# Editing a minibinder against a DUF6036 domain-containing protein

The target is a DUF6036 domain-containing protein from Candidatus Schekmanbacteria: MFYKVVFKKFNQKRVRYVVVGGLAVNLQGVPRFTKDIDIIIDMEEKNIVKCIEALQTLHYKPRVPVNPFDFAKADIRERWVREKKMIVFSFFDAKEPFWEIDIVMQQKIPFDKIQKSVEYVKSEGIKIPVISIDNLILMKKEALRKQDVSDIESLKKLKRIRKNDKKKKK

The starting design is a helical minibinder of 70 residues: NVKKLEKQFQNLFELLEFLSPSRRIVFLIVFIEQIEEMEEKAKDEESRKVYRRGKELFKAELKRLEEKYQ

The predicted pose of the binder on its target:
């Protein structure tokens, strides 16, 4: 119940977030093994505080030994990126450390633009905002790791299939 | 390593509930083929057993959906 517990809590706390990374690939319908929840969030201070409070309620702790609320302070966050080369701010479940949630710290596309085109997926009243295929491809092109190349190919194929399905229905 | 793989199967099974029925069926067909390849390529029997169990779990769900949505 990893995903439902996390997303239900984020929705209850009204956290502004978008699912990205490998989980977004799965939620778009592309099968592959994935482990972590990768998200981007609105970097407004109040939203970061809501996100951290939600994670604390679920017993998630930062993987690095910091006060997680310092993430809400833009100058400290920027120092973590610059000095520690931090790409993600990771949390793990203190009771089951296999479960990890990563907050992506830097991306070129503004949060509001990404959120504007999200696709919502839903089960049992839990609604999850998922990054669009187009924006997911753009983010993966920036990283361009071995898995990202395969994911990009699968996402482009899925996009073509969905376009053909819309044409048949309309 | 085996426990990690088992948890990944459990996580992916949970995610199916967020897919529409037609997307779920396609996902299952493709993923079962991937699992079969991984089972065949597995280097040790413990990993192979985990892939086999995962394959059986996802095959049962595919059968259930096909019978429901014929």
């Amino acid at each position: 119940m990893f995903y439902k517990v996390v997303f239900k809590k984020f929705n209850q706390k009204r956290v502004r977030y978008v699912v990205v990374g490998g989980l977004a690939v799965n939620l778009q319908g592309v099968p592959r093994f994935t482990k972590d929840i990768d998200i981007i969030i609105d970097m407004e201070e109040k939203n970061i505080v809501k996100c951290i409070e939600a994670l604390q309620t679920l017993h998630y702790k930062p993987r690095v030994p910091v006060n997680p609320f310092d993430f809400a302070k833009a100058d400290i966050r920027e120092r973590w990126v610059r000095e520690k080369k931090m790409i993600v701010f990771s949390f793990f479940d203190a009771k089951e450390p296999f479960w990890e949630i990563d907050i992506v710290m830097q991306q070129k596309i503004p949060f509001d633009k990404i959120q504007k085109s999200v696709e919502y997926v839903k089960s049992e009243g839990i609604k999850i905002p998922v990054i669009s295929i187009d924006n997911l491809i753009l983010m993966k092109k920036e990283a361009l790791r071995k898995q990202d190349v395969s994911d990009i190919e699968s996402l482009k194929k899925l996009k073509r299939i969905r376009k053909n399905d819309k044409k048949k229905k309309k | 390593n085996v426990k990690k793989l088992e948890k990944q199967f459990q996580n992916l099974f949970e995610l199916l509930e967020f897919l529409s029925p037609s997307r779920r069926i396609v996902f299952l067909i493709v993923f079962i083929e991937q699992i079969e390849e991984m089972e065949e390529k597995a280097k040790d029997e413990e990993s192979r057993k985990v892939y086999r169990r995962g394959k059986e779990l996802f095959k049962a769900e595919l059968k259930r959906l096909e019978e429901k949505y014929q």

The binder meets the target mainly through its first two helices. The site includes the start of the target's opening helix (F2, Y3, K4), helical residues L23, N26 and L27, and a loop running from G29 to K35. Target residues E96, F98 and W99 add another loop, while the stretch from E119 to I128 contributes strands and a turn.

All structures and binding effects described here are computed, not measured. Each mutant is built on the baseline, the best design so far, and compared with it.

## L15V/L19S/M38I

L15->V/L19->S/M38->I changes three nonpolar binder residues: L15 rests on target Y3, L23 and N26, L19 on target L27, and M38 on target F33. The mutant ranks worse. Valine no longer reaches target L23, serine finds no lasting partner, and isoleucine keeps the F33 contact. The shorter side chains probably leave hydrophobic surface uncovered.

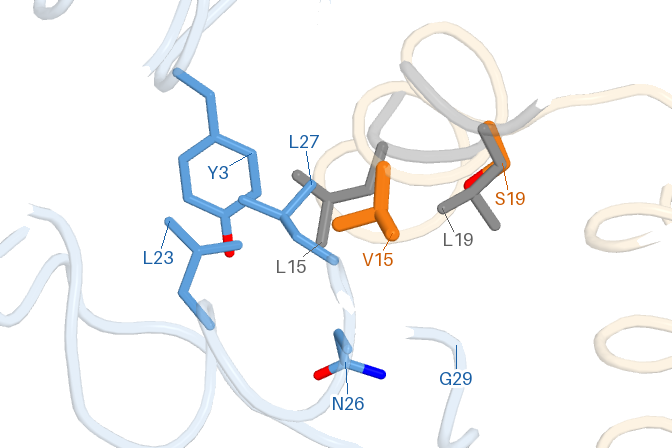
L15->V and L19->S beside target Y3, L23, N26 and L27, with old side chains in gray, new ones in orange and target residues in blue. Dashes in these pictures mark polar contacts in a single prediction; the discussion ignores those that don't recur across predictions.

## L12M/L15M/F18N

In L12->M/L15->M/F18->N, the binder's leucines start out against target F33 and the Y3/L23/N26 patch, respectively. Binder F18 sits among target K4, L27, V121, K122, S123, I126 and I128. These edits are expected to reduce affinity sharply, and the model cannot place the binder reliably. A small polar asparagine seems a poor match for that largely nonpolar pocket, though the methionines may contribute.

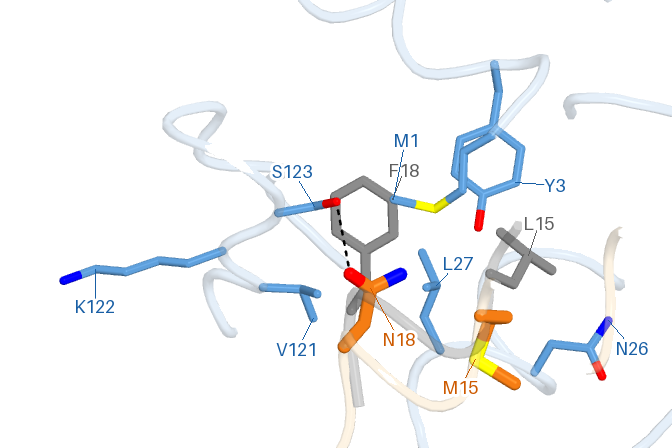
F18->N and L15->M with target Y3, N26, L27 and V121 to S123.

## E14D/F18M/F27L

E14->D/F18->M/F27->L edits the pocket residue along with two others. Binder E14 hydrogen-bonds to the backbone of target F2, Y3 and K4, and binder F27 lies against target N26, G29, V30 and P31. The result ranks far worse, with no dependable structure. Glutamate suits the free backbone NH groups at the start of a helix, and the shorter aspartate may not reach them. Both aromatic rings are also gone, so the cause is uncertain.

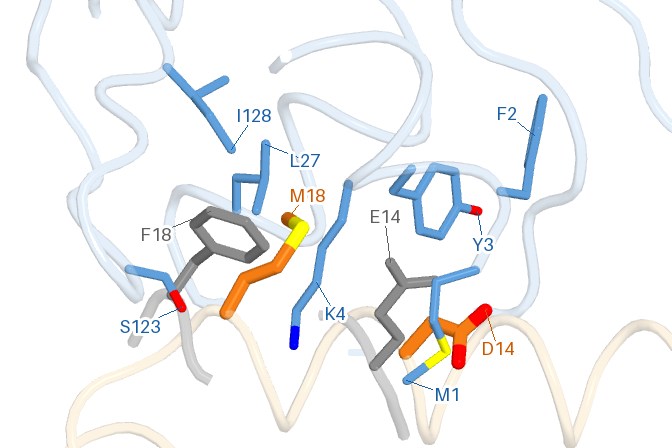
F18->M and E14->D with target M1 to K4, L27, S123 and I128.

## F9I/N11H/F27L

Before F9->I/N11->H/F27->L, binder F9 touches target F33, N11 touches target Y3 and W99, and F27 covers the target loop around P31. Predicted affinity falls steeply, and the binding position is again unresolved. F27->L is shared with the previous mutant, which casts suspicion on it without isolating it.

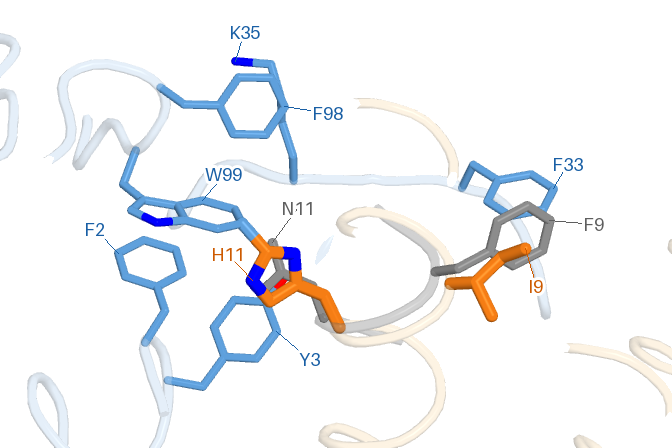
N11->H and F9->I near target Y3, F33 and W99.

## L12F/E17R/R23M

L12->F/E17->R/R23->M replaces a leucine on target F33 and two charged residues. Binder E17 forms a salt bridge with target K4 and a hydrogen bond to S123, but lies near the like-charged E124. Binder R23 similarly pairs with target E119 while sitting near R162.

The mutant ranks about the same, and the baseline stays. R17 makes a backbone hydrogen bond with target S123, M23 touches target G29, and F12 has no stable contact. Losing the salt bridges may be offset by relief from the nearby repulsions.

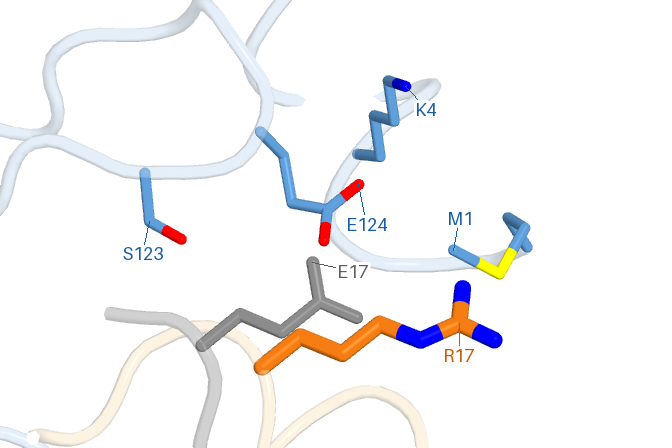
E17->R with target M1, K4, S123 and E124.

## E14V/F27A/M38I

With E14->V/F27->A/M38->I, the binder changes where it caps the target's opening helix, covers the P31 loop and touches target F33. A large reduction in affinity is expected, and no trustworthy complex emerges. Valine's side chain cannot accept hydrogen bonds and alanine covers little surface, so either could be responsible.

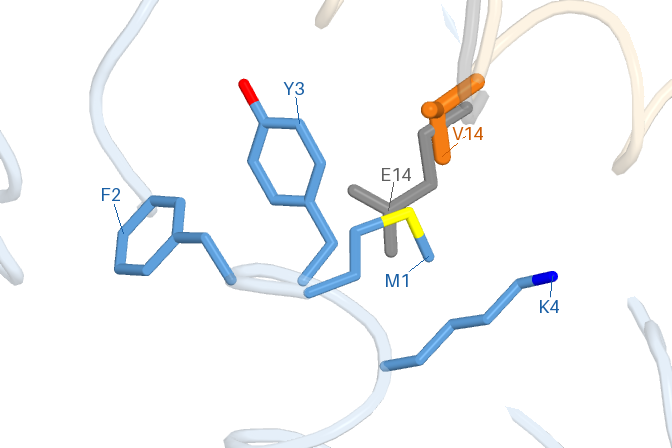
E14->V beside target M1, F2, Y3 and K4.

## K7R/F9Y/L12Q

K7->R/F9->Y/L12->Q involves binder K7, which pairs with target E96 and lies along F98 and W99, and two residues that contact target F33. This combination ranks worse. Arginine keeps the salt bridge but loses target W99, while tyrosine stays on F33. Glutamine leaves F33 to hydrogen-bond with target N26 and the R32 backbone. The new polar contacts apparently do not repay the lost packing.

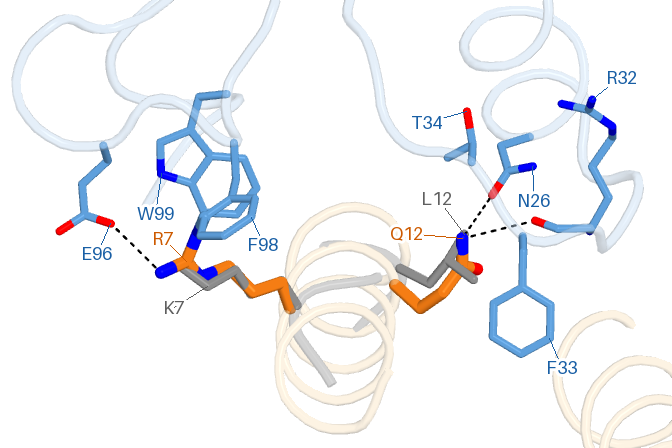
K7->R and L12->Q among target N26, R32, F33, E96, F98 and W99.

## E17K/L19W/F27Q

E17->K/L19->W/F27->Q alters the binder's partners for target K4, L27 and the P31 loop, in that order. It ranks far below the baseline, and its placement is too uncertain to read contacts from. Since a positive residue at binder position 17 has been tolerated in another combination, the bulky tryptophan or the loss of F27 seems a likelier cause.

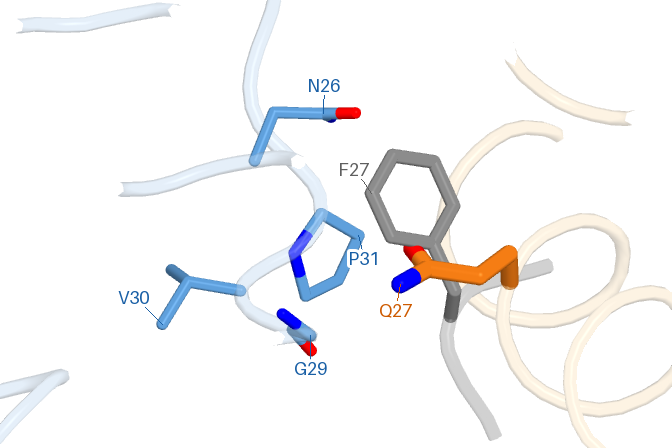
F27->Q with target N26, G29, V30 and P31.

## F18M/F27I/V30I

F18->M/F27->I/V30->I acts on the binder's pocket residue, its loop-covering ring, and a valine touching target P31. The mutant is expected to reduce affinity greatly. M18 contacts target Y3, K4, L27 and S123 but misses V121, K122, I126 and I128. I27 loses target N26 and V30, while I30 stays on P31. All three replacements are hydrophobic, which suggests that shape and reach matter too.

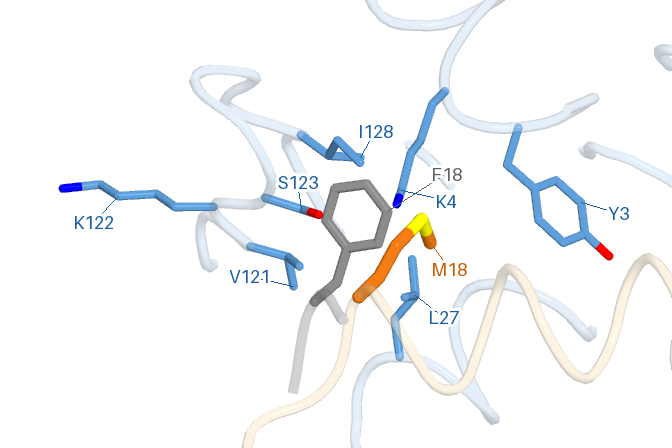
F18->M with target Y3, K4, L27, V121 to S123 and I128.

## Q8N/L15V/R23W

Ahead of Q8->N/L15->V/R23->W, binder Q8 touches target F33, L15 reaches target L23 and its neighbors, and R23 pairs with target E119. The ranking gets worse. N8 contacts target K35 instead, and W23 settles against target L158 and I161. V15 again falls short of target L23, a repeated loss that suggests leucine's extra length is useful.

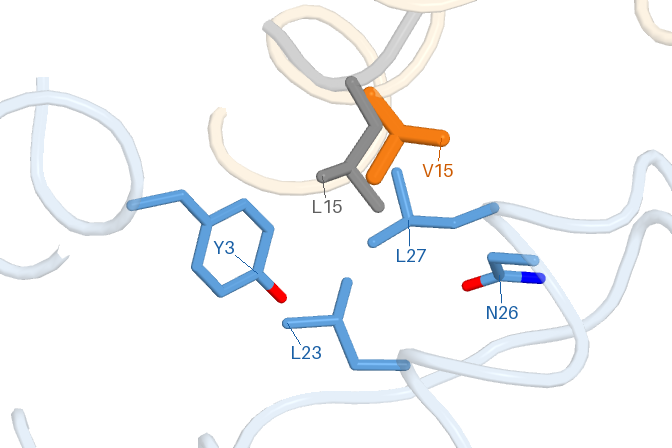
L15->V with target Y3, L23, N26 and L27.

## E14R/F18L/F27N

E14->R/F18->L/F27->N replaces the binder's helix-capping glutamate and its phenylalanines in the pocket and on the loop. Affinity is expected to drop. R14 touches target M1 and Y3 without the backbone hydrogen bonds, and L18 reaches only target Y3 and L27. N27 keeps target P31 and hydrogen-bonds to N26. Binder N11 gains hydrogen bonds to target Y3 and the T34 backbone, which may cushion the loss.

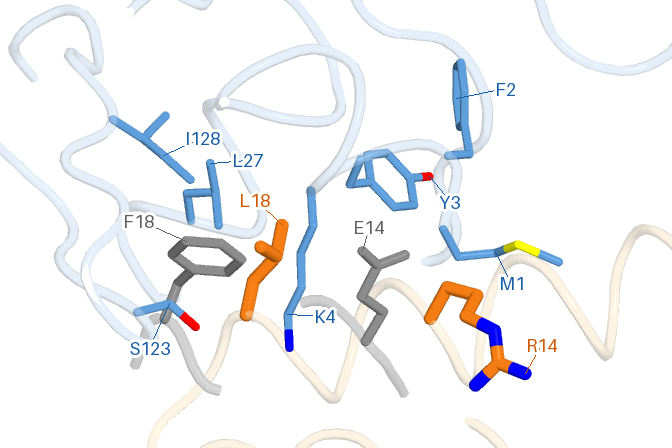
F18->L and E14->R with target M1 to K4, L27, S123 and I128.

## K7I/E14Q/L15F

K7->I/E14->Q/L15->F edits the binder's salt bridge to target E96, its helix cap, and the leucine on target Y3, L23 and N26. The mutant ranks much worse. I7 retains target F98 and W99, and F15 contacts target Y3, F7, L23 and L27. Q14 bonds only to the target's M1 backbone. Glutamine is about the size of glutamate, so the lost cap hints that the negative charge matters.

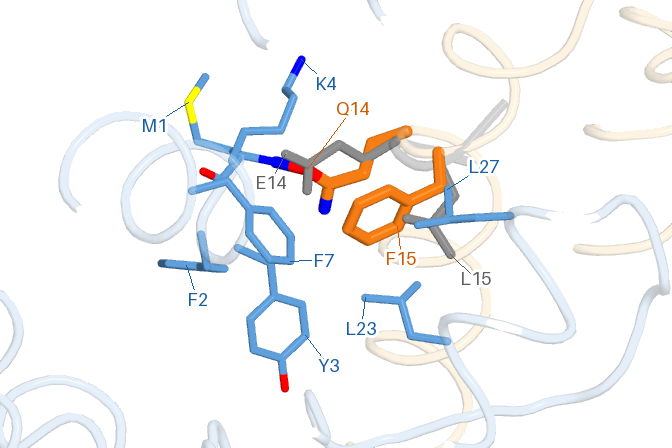
L15->F and E14->Q with target M1 to K4, F7, L23 and L27.

## F9L/E14L/F18I

In F9->L/E14->L/F18->I, the original binder residues touch target F33, cap the opening helix and fill the pocket, respectively. The edits are expected to reduce affinity by a wide margin. L9 keeps target F33, but L14 now lies on target Y3 and W99. I18 contacts target Y3, K4, F7, L27 and I128, leaving V121 to S123. Binder K7 also loses its salt bridge, consistent with a helix that has slipped without its anchors.

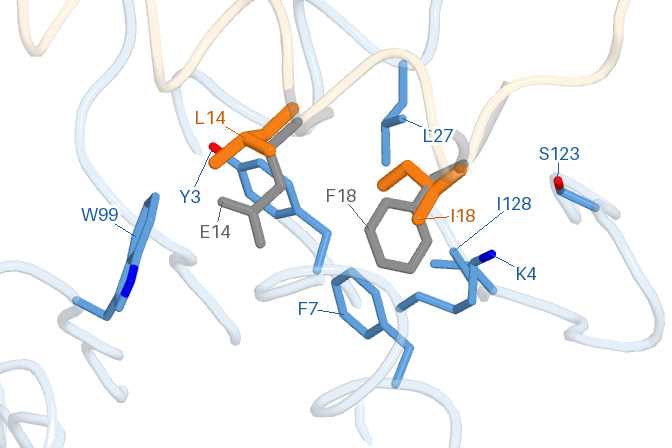
F18->I and E14->L near target Y3, K4, F7, L27 and W99, with the old binder laid onto the new pose.

## Q8L/F18M/Y51F

Q8->L/F18->M/Y51->F changes the pocket residue and two binder contacts with target F33, one from the third helix. It ranks worse than the baseline. L8 spreads across target F33, K35 and F98, and F51 keeps F33. M18 once more misses target V121, K122, I126 and I128, making an underfilled pocket the most plausible explanation.

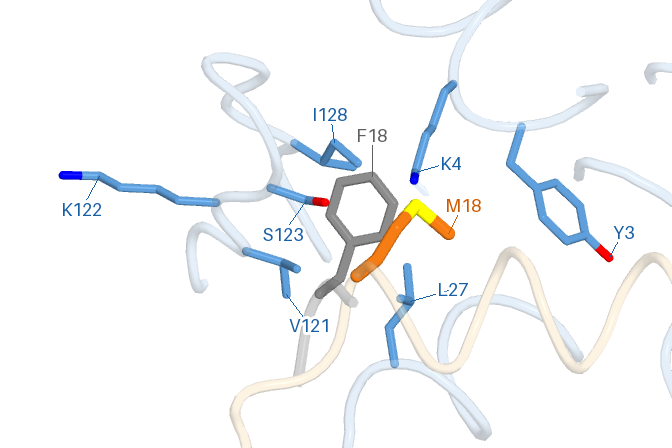
F18->M near target Y3, K4, L27, V121 to S123 and I128.

## K7M/Q8L/F31L

K7->M/Q8->L/F31->L takes binder K7 from its place by target E96, F98 and W99, Q8 from target F33, and F31 from target P31 and F33. The mutant is expected to enhance affinity and becomes the baseline, carrying all three edits forward.

M7 loses the salt bridge but retains its neighbors, L8 contacts target F33, T34 and K35, and L31 keeps the old ring's partners. Nonpolar side chains may suit these aromatic-rich target loops better than lysine and glutamine. Q8->L also appears in the previous mutant, so no single edit can take the credit.

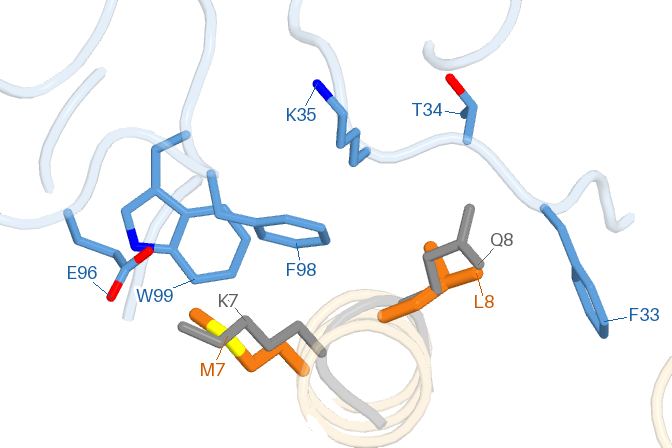
K7->M and Q8->L with target F33 to K35, E96, F98 and W99.

## K4E/S22K/V26R

K4->E/S22->K/V26->R changes binder K4, which touches target F98, and two second-helix residues with no consistent target contact. This mutant ranks better, and all three edits join the baseline.

E4 stays on target F98, and K22 only grazes target D165. R26 lies against target I161 and forms a salt bridge with D165, while binder L8 trades target F33 for F98. Arginine offers both a long aliphatic stem and a charged tip, so its reach to another target helix is a plausible, though unisolated, source of the gain.

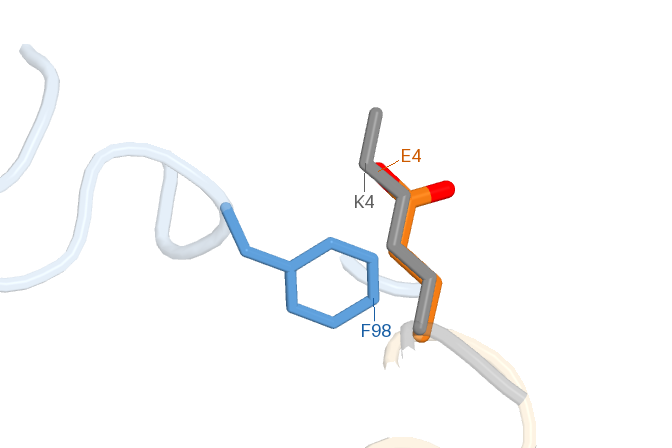
K4->E beside target F98.

## N11M/E17S/F27M

For N11->M/E17->S/F27->M, the starting contacts are binder N11 on target Y3 and W99, E17 paired with target K4, and F27 on the P31 loop. A reduction in affinity is expected. M11 adds target F2, S17 hydrogen-bonds to target S123 without a salt bridge, and M27 loses target N26 and V30. The unedited binder E14 also loses its backbone hydrogen bonds, so part of the cost may come from disturbing the cap.

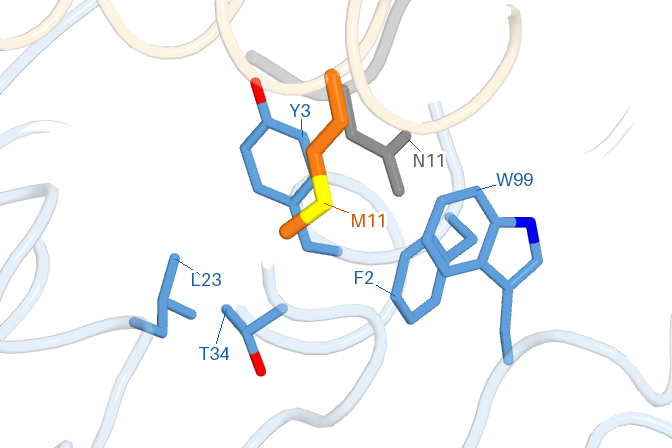
N11->M with target F2, Y3, L23, T34 and W99.

## L8M/E14G/F18M

L8->M/E14->G/F18->M edits the binder's leucine on target K35 and F98, along with the cap and the pocket residue. It ranks worse. M8 adds target F33, G14 merely brushes target M1, and M18 keeps target K4, L27, S123 and I128 but loses V121, K122 and I126. Lost capping and thinner packing probably outweigh the extra contact, although they do not explain why this decline is milder than some others involving these positions.

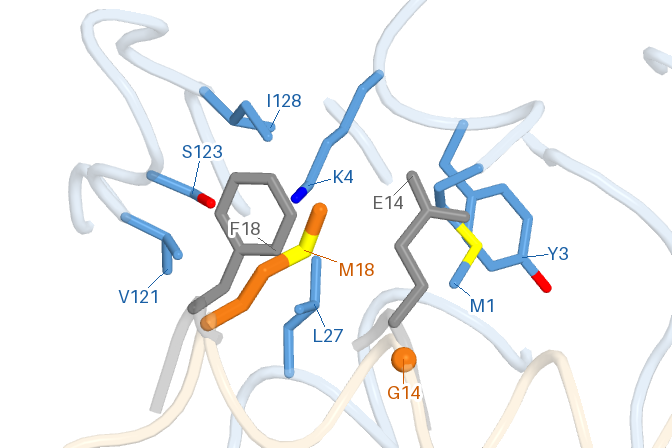
F18->M and E14->G with target M1, Y3, K4, L27, V121, S123 and I128.

## L12E/F18W/L19E

L12->E/F18->W/L19->E replaces the pocket phenylalanine and the binder leucines on target F33 and L27. The mutant is expected to reduce affinity severely. E12 keeps target F33 and hydrogen-bonds to N26, W18 retains the pocket contacts except target K4, and E19 scarcely reaches target N26 and L27. Placing charges against nonpolar surface may be the main cost, so this says little about tryptophan alone.

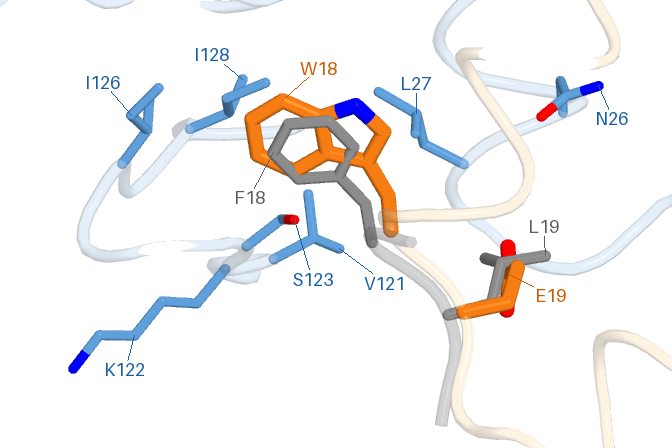
F18->W and L19->E with target N26, L27, V121 to S123, I126 and I128.

## The best design and what the target wants

The best design combines K7->M/Q8->L/F31->L with K4->E/S22->K/V26->R. It ranks far better than the start, and its interface is predicted with confidence.

Its sequence is: NVKELEMLFQNLFELLEFLSPKRRIRFLIVLIEQIEEMEEKAKDEESRKVYRRGKELFKAELKRLEEKYQ

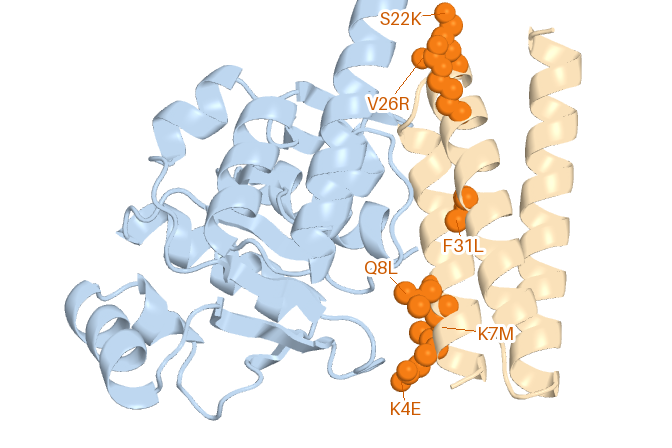
The final complex, with the target in pale blue, the binder in pale orange and side chains that differ from the start as orange spheres.

The predictions favor three binder anchors: glutamate at 14 to cap the target's opening helix, phenylalanine at 18 to fill the pocket between target L27 and the V121 to I128 strands, and phenylalanine at 27 to cover the target loop around P31. Every mutant that changes one of them ranks worse, though always with other edits alongside.

Around these anchors, the predictions favor leucine at binder positions 12, 15 and 19, and nonpolar side chains at 7, 8 and 31 facing the target's loops. They also favor a long, positive side chain at 26 that reaches target I161 and D165, tested together with E4 and K22. The original salt bridges from binder positions 7, 17 and 23 appear more negotiable.

The changes to avoid, on this computed evidence, are removing the cap's carboxylate, swapping either anchoring ring for a smaller or more flexible side chain, shortening L15, and putting polar or charged residues at binder positions 12 and 19.